Mutating a minibinder against DsrE

The target was the bacterial sulfur reduction protein DsrE.

Target sequence: MVKVQEPVKESFVILCASGFDHVARAKSALMFAALAAAAEYHTVVYCIQQGVDIMVRGAIQEYEKEHPSKPSLSQRLKEALDEGVEILCCSQTMENKGLTEEDLIEGARVSGAMTLIDITVDAKGVLCF

Starting binder sequence: SKERSEESKEGFLEMAMEFMQALMDGSDGNFDEMSDAEWEKIMEELWPAFQEFKQKLFERRQS

Predicted structure:
Amino acid sequence: MVKVQEPVKESFVILCASGFDHVARAKSALMFAALAAAAEYHTVVYCIQQGVDIMVRGAIQEYEKEHPSKPSLSQRLKEALDEGVEILCCSQTMENKGLTEEDLIEGARVSGAMTLIDITVDAKGVLCF
Amino acid sequence: SKERSEESKEGFLEMAMEFMQALMDGSDGNFDEMSDAEWEKIMEELWPAFQEFKQKLFERRQS
């Protein structure tokens, strides 16, 4: 009996610790995520620390009222989501900030530390921002 | 195709390595002390290469 194995898409991980404290880095994180996904990696942005803040519903829009920039953080996020980038937010960071999954944008969800370890072990590469 | 997917991945990795090299050169290896302005300057210098790469990815995906 022969089982046909489906191809496993290679993955790439972007670990994003930067948010509104380092917007230039957060933009780069999302840009590389979109490019990795466009290059056909299964791409994950895993957010910790300040990186979680940019995934809170409405937060980027409020930031941009006071800080217009080109390209904008909202543009980078849209590009990444359009390419199918998966966005995960660290459950411990969420808990420390008093956030729940309902506070996140639709394209992001909560994930634990063991998931981060598992995805980085399997990834073809990891970039940190 | 599989060959085109592999070329796209190789191109992405080469670009990522160029980015990392530019950060290393600009920071003397101390990324924690790099300001947003210094970071943005490096990204501006690499922007033409990023745009060219994005165009090549788009063209490859259409074939």
């Amino acid at each position: 009996m022969v089982k046909v194995q489906e191809p496993v898409k290679e993955s790439f991980v972007i670990l994003c610790a930067s948010g509104f404290d380092h917007v230039a880095r957060a933009k780069s994180a999302l840009m590389f995520a979109a490019l990795a996904a466009a290059a056909e990696y299964h791409t994950v942005v895993y957010c910790i620390q300040q990186g979680v803040d940019i995934m809170v519903r409405g937060a980027i829009q409020e930031y941009e009222k006071e800080h217009p920039s080109k390209p904008s953080l909202s543009q980078r996020l849209k590009e990444a989501l359009d390419e199918g980038v998966e966005i995960l937010c660290c459950s411990q960071t969420m808990e420390n900030k008093g956030l729940t999954e309902e506070d996140l944008i639709e394209g992001a969800r909560v994930s634990g530390a063991m998931t981060l370890i598992d995805i980085t072990v399997d990834a073809k590469g990891v970039l940190c921002f | 195709s599989k060959e085109r997917s592999e070329e796209s991945k190789e191109g992405f990795l080469e670009m990522a390595m160029e980015f990392m090299q530019a950060l290393m050169d600009g920071s003397d290896g101390n990324f924690d002390e790099m300001s947003d302005a210094e970071w943005e300057k490096i990204m501006e210098e690499l922007w033409p290469a990023f745009q060219e790469f994005k165009q090549k990815l788009f063209e490859r995906r259409q074939s």

Binding was never measured, and every structure and outcome described here is a computed prediction.

The first variant changed E to D at position 40 and F to D at position 53, and its predicted affinity was lower. The shorter D40 lost a salt bridge to target K27, while D53 gave up the ring's packing against target L35. Either loss could have been responsible. The starting design remained the template, the basis for further mutations.

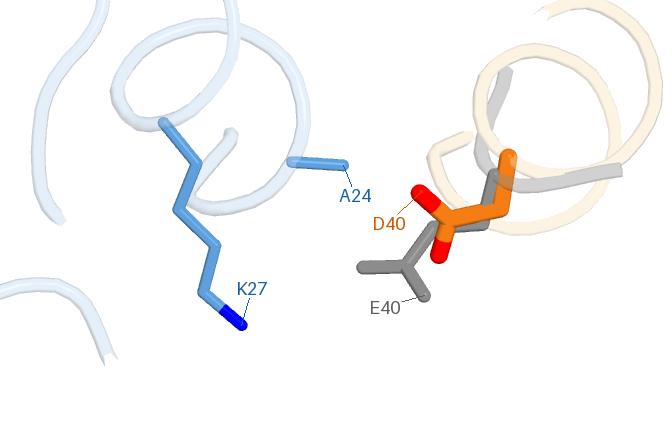
E to D at position 40, with the old side chain gray, the new one orange, and target A24 and K27 blue. Throughout, dashed lines are the polar contacts of just the one model drawn; a bond that most other predictions lack is treated as absent in the text.

With S to Y at position 5 and F to E at position 19, the binder came out far behind in the prediction. S5 had hydrogen-bonded to target E40, and F19 had rested against target F32 and F129. The variant could not be placed reliably, but putting a charge against two aromatic rings was a plausible cause.

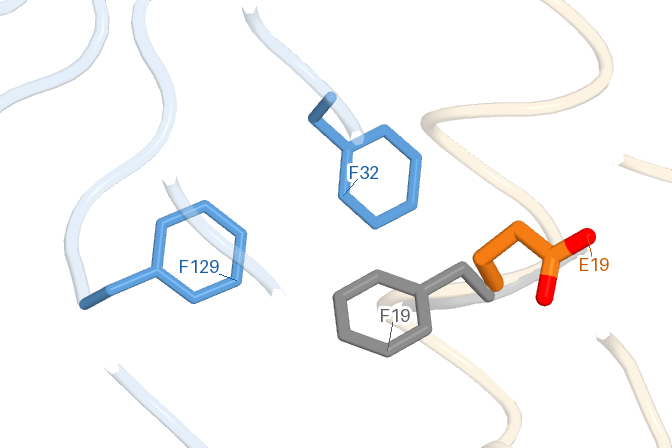
F to E at position 19, with target F32 and F129.

Changing S to L at position 8 and D to E at position 32 gave higher predicted affinity. L8 lay against target A39, as serine had, and loop residue 32 still only grazed target R25. Leucine may have covered the alanine with more nonpolar surface, though binder D36 also gained a hydrogen bond to the backbone of target A24. This variant became the template.

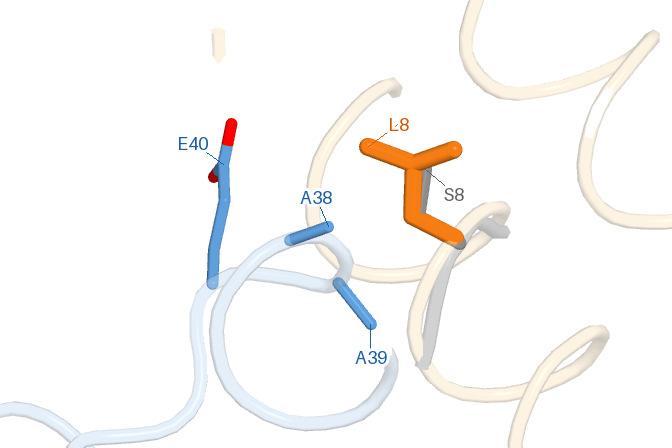
S to L at position 8, with target A38, A39 and E40.

A variant with E to D at position 40 and L to V at position 57 came out ahead in the prediction. D40 drew back from target A24, V57 kept the contact with target A38, and binder F53 gained one with target A39. In this template, binder E40 already lacked its salt bridge, so shortening it perhaps cost little. Both mutations were carried forward.

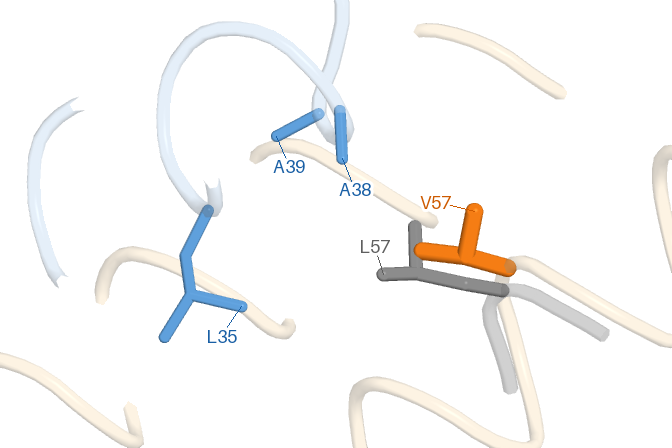
L to V at position 57, with target L35, A38 and A39.

K to E at position 9 with L to F at position 13 lowered predicted affinity. K9 had formed a salt bridge with target E10, whereas E9 set two negative charges close together, probably outweighing its new hydrogen bond to target Y41. L13 had only brushed the target, and F13 made no lasting contact.

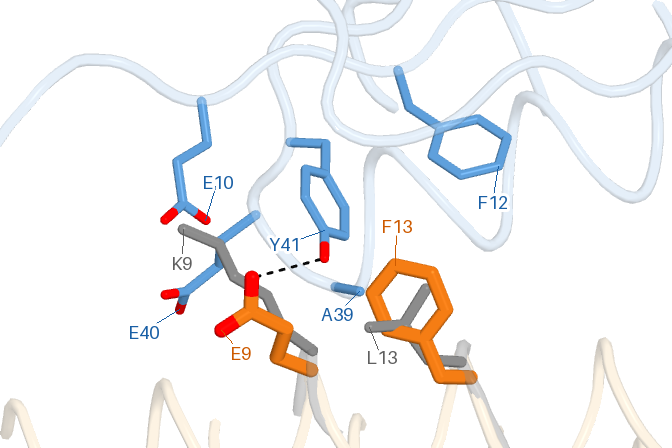
K to E at position 9 and L to F at position 13, with target E10, F12 and Y41.

Mutating L to G at position 8 and F to W at position 50 left the binder far behind in the prediction. L8 had touched target A39, and F50 had met target M31 and F32. No dependable pose emerged. Glycine may have loosened the first helix, or tryptophan may have been too bulky for its site.

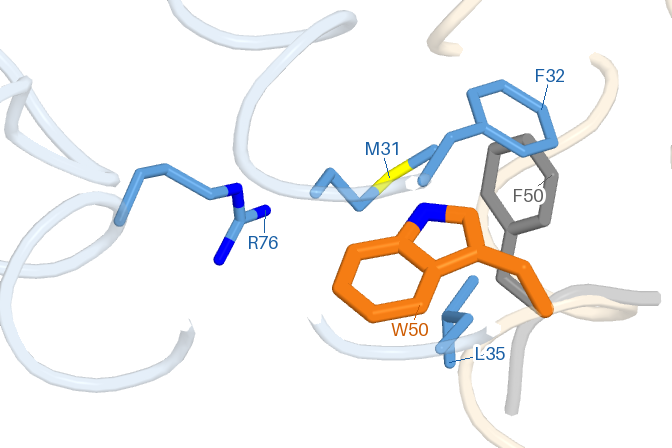
F to W at position 50, with target M31, F32, L35 and R76.

For L to Y at position 8 with M to A at position 15, predicted affinity was much lower. In the template, these residues had covered target A39 and L35, respectively. The variant's placement was uncertain, so a poor fit for tyrosine and lost packing at alanine both remained possible explanations.

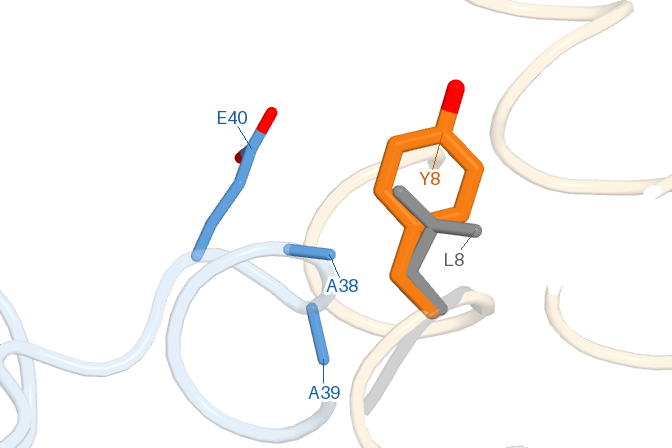
L to Y at position 8, with target A38, A39 and E40.

The next variant, F to N at position 12 and M to Q at position 43, came out far behind in the prediction. Binder F12 had nestled among target F12, F32, L35, A36, A39 and Y41, while M43 had lain against target M31. The new contacts could not be established, but a small, polar asparagine seemed ill suited to so hydrophobic a pocket.

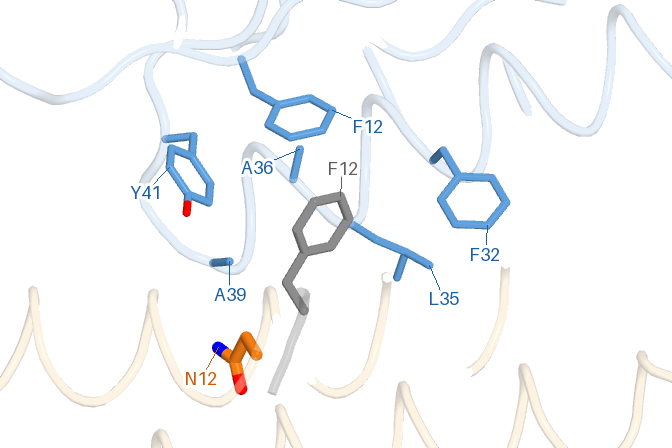
F to N at position 12, laid onto the template's pose, with target F12, F32, L35, A36, A39 and Y41.

M to L at position 34 and W to V at position 39 together gave much lower predicted affinity. L34 preserved the backbone hydrogen bond to target R25. W39 had spanned target A24, R25, S28 and F129 and hydrogen-bonded to S28, but valine reached only A24. Losing the large indole ring was therefore the likelier cause.

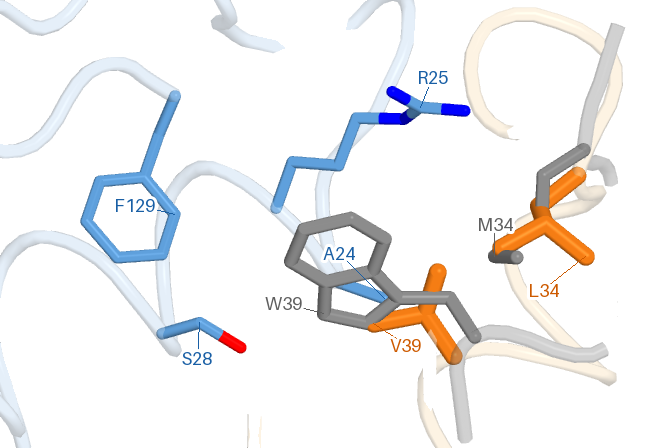
W to V at position 39 and M to L at position 34, with target A24, R25, S28 and F129.

With L to Y at position 8 and V to Y at position 57, the design fell far behind in the prediction. Y8 touched target A39 and E40, and Y57 stayed on target A38, but binder F53 lost its contact with target A39. The larger rings may have crowded this end of the target helix.

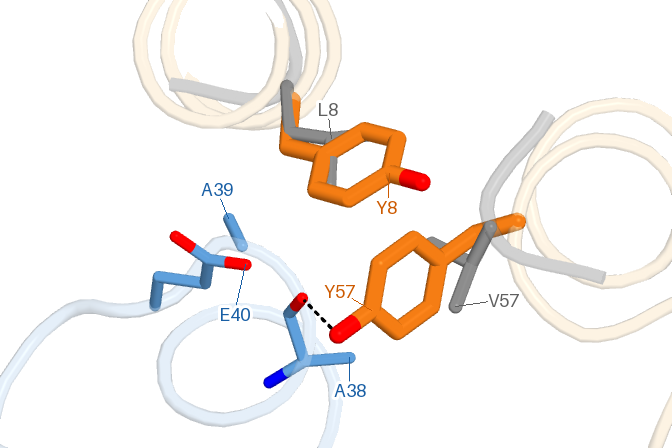
L to Y at position 8 and V to Y at position 57, with target A38, A39 and E40.

Pairing K to E at position 9 with F to L at position 19 lowered predicted affinity sharply. The salt bridge to target E10 again gave way to neighboring like charges. L19 still reached target F32 and F129, although binder M20 lost contact with target L127. Repulsion and the smaller side chain could both have contributed.

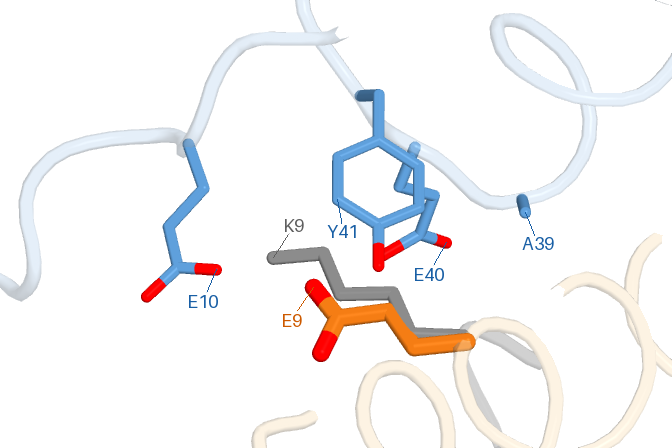
K to E at position 9, with target E10, A39, E40 and Y41.

A variant carrying W to V at position 39 and K to E at position 41 came out far behind in the prediction. Its position on the target was unresolved. Since K41 had made no consistent contact, suspicion fell on the loss of tryptophan's broad packing and its hydrogen bond to target S28.

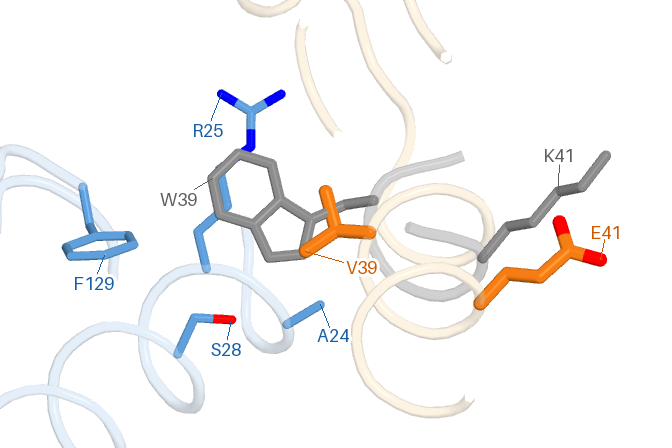
W to V at position 39 and K to E at position 41, with target A24, R25, S28 and F129.

After M to L at position 34 and F to V at position 50, predicted affinity was higher. L34 kept the backbone bond to target R25. V50 retained target M31 but no longer reached target F32, which binder M15 and L46 now touched. A smaller residue may have let its neighbors settle closer, consistent with the earlier setback involving tryptophan here. This variant became the template.

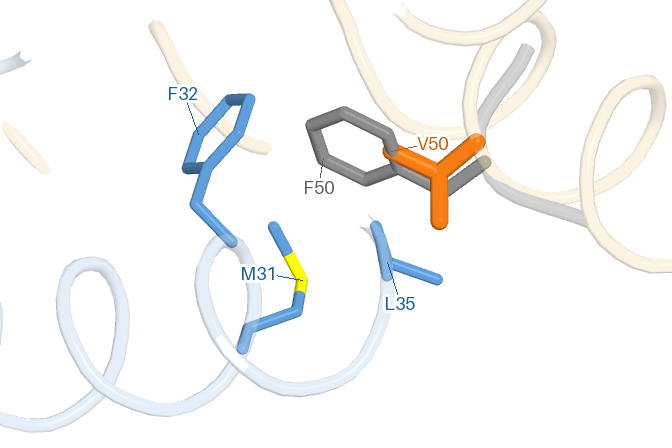
F to V at position 50, with target M31, F32 and L35.

F to I at position 31 with M to E at position 43 came out ahead in the prediction. Residue 31 lost its backbone hydrogen bond to target R25. However, where M43 had only skimmed the surface in this template, E43 hydrogen-bonded to target S28, lay against target M31 and formed a salt bridge with target R76. Having polar partners for its charge probably made glutamate a good fit, although it was not tested alone. Both mutations were kept.

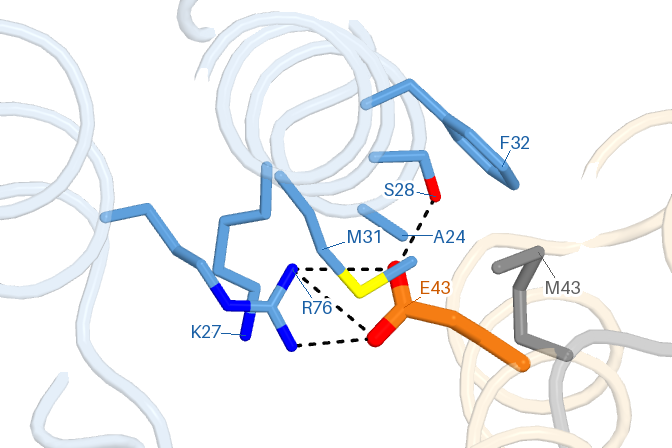
M to E at position 43, with target S28, M31 and R76 among the surrounding residues.

Changing S to I at position 5 and W to V at position 39 gave lower predicted affinity. I5 touched target E40 but could not reproduce serine's hydrogen bond. V39 again reached only target A24, giving up hydrogen bonds to that residue's backbone and to target S28. Binder D36 also lost its bond to target H22, and contacts gained elsewhere apparently did not compensate.

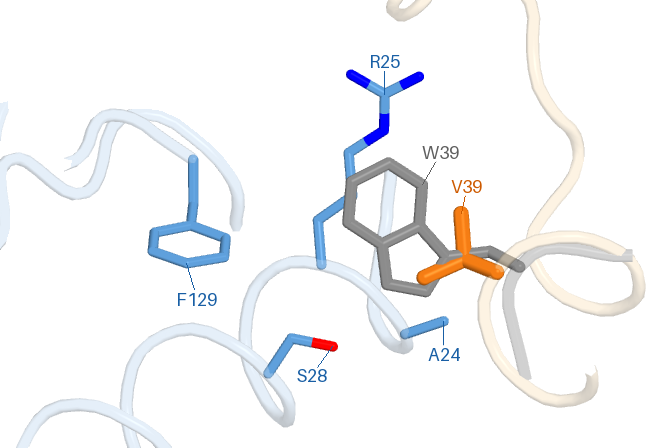
W to V at position 39, with target A24, R25, S28 and F129.

With L to H at position 34 and F to M at position 53, the variant came out far behind in the prediction. H34 lost the backbone hydrogen bond to target R25. F53 had covered target L35, A38 and A39, whereas methionine met only A39. A looser loop, reduced packing or both could have explained the drop.

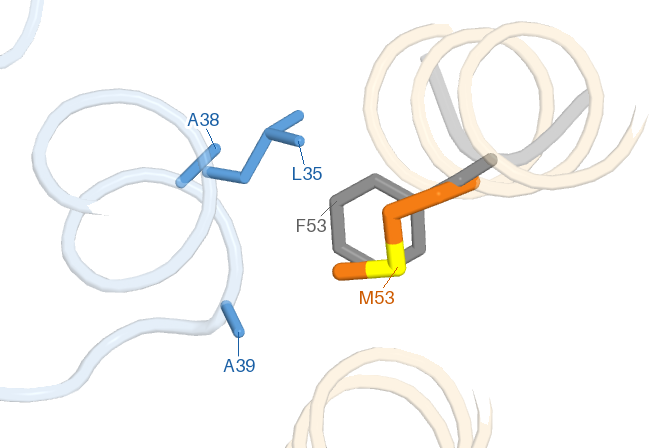
F to M at position 53, with target L35, A38 and A39.

The best design was the template that acquired I31 and E43, and it also carried L8, E32, L34, D40, V50 and V57. Its predicted affinity was much higher than that of the starting binder, and its interface was modelled with confidence.

Final binder sequence: SKERSEELKEGFLEMAMEFMQALMDGSDGNIEELSDAEWDKIEEELWPAVQEFKQKVFERRQS

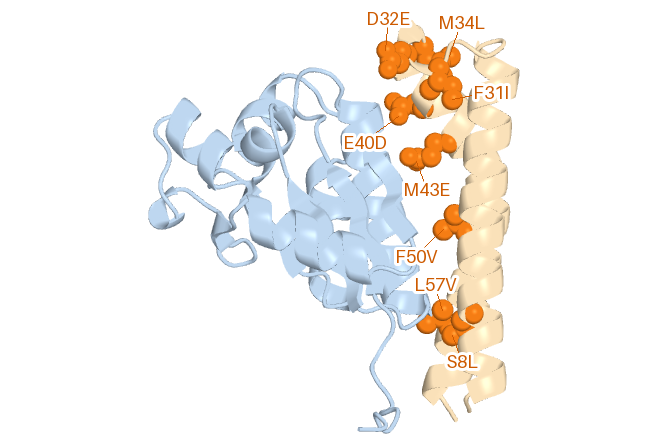
The final complex, with the target pale blue, the binder pale orange and the side chains that differ from the start as orange spheres.

Overall, the predictions favored a hydrophobic core bordered by matched polar groups, though paired mutations left each residue's role an inference. Binder aromatics carried the core: F12 in the pocket around target F32, L35 and Y41, F19 on target F32, W39 across target A24 to S28 and F129, and F53 on target L35, A38 and A39. Beside them, moderate aliphatic side chains were preferred, with leucine at binder position 8 and valine at 50 and 57.

Among polar contacts, the predictions favored a positive residue at binder position 9 facing target E10, glutamate at 43 reaching target S28 and R76, and hydrogen bonds from binder D36 to target H22 and from the backbone of binder residue 34 to target R25. They disfavored variants that shrank the core aromatics or made them polar, reversed the charge at position 9, put glycine at 8, or introduced tyrosine at 8 or 57 or tryptophan at 50.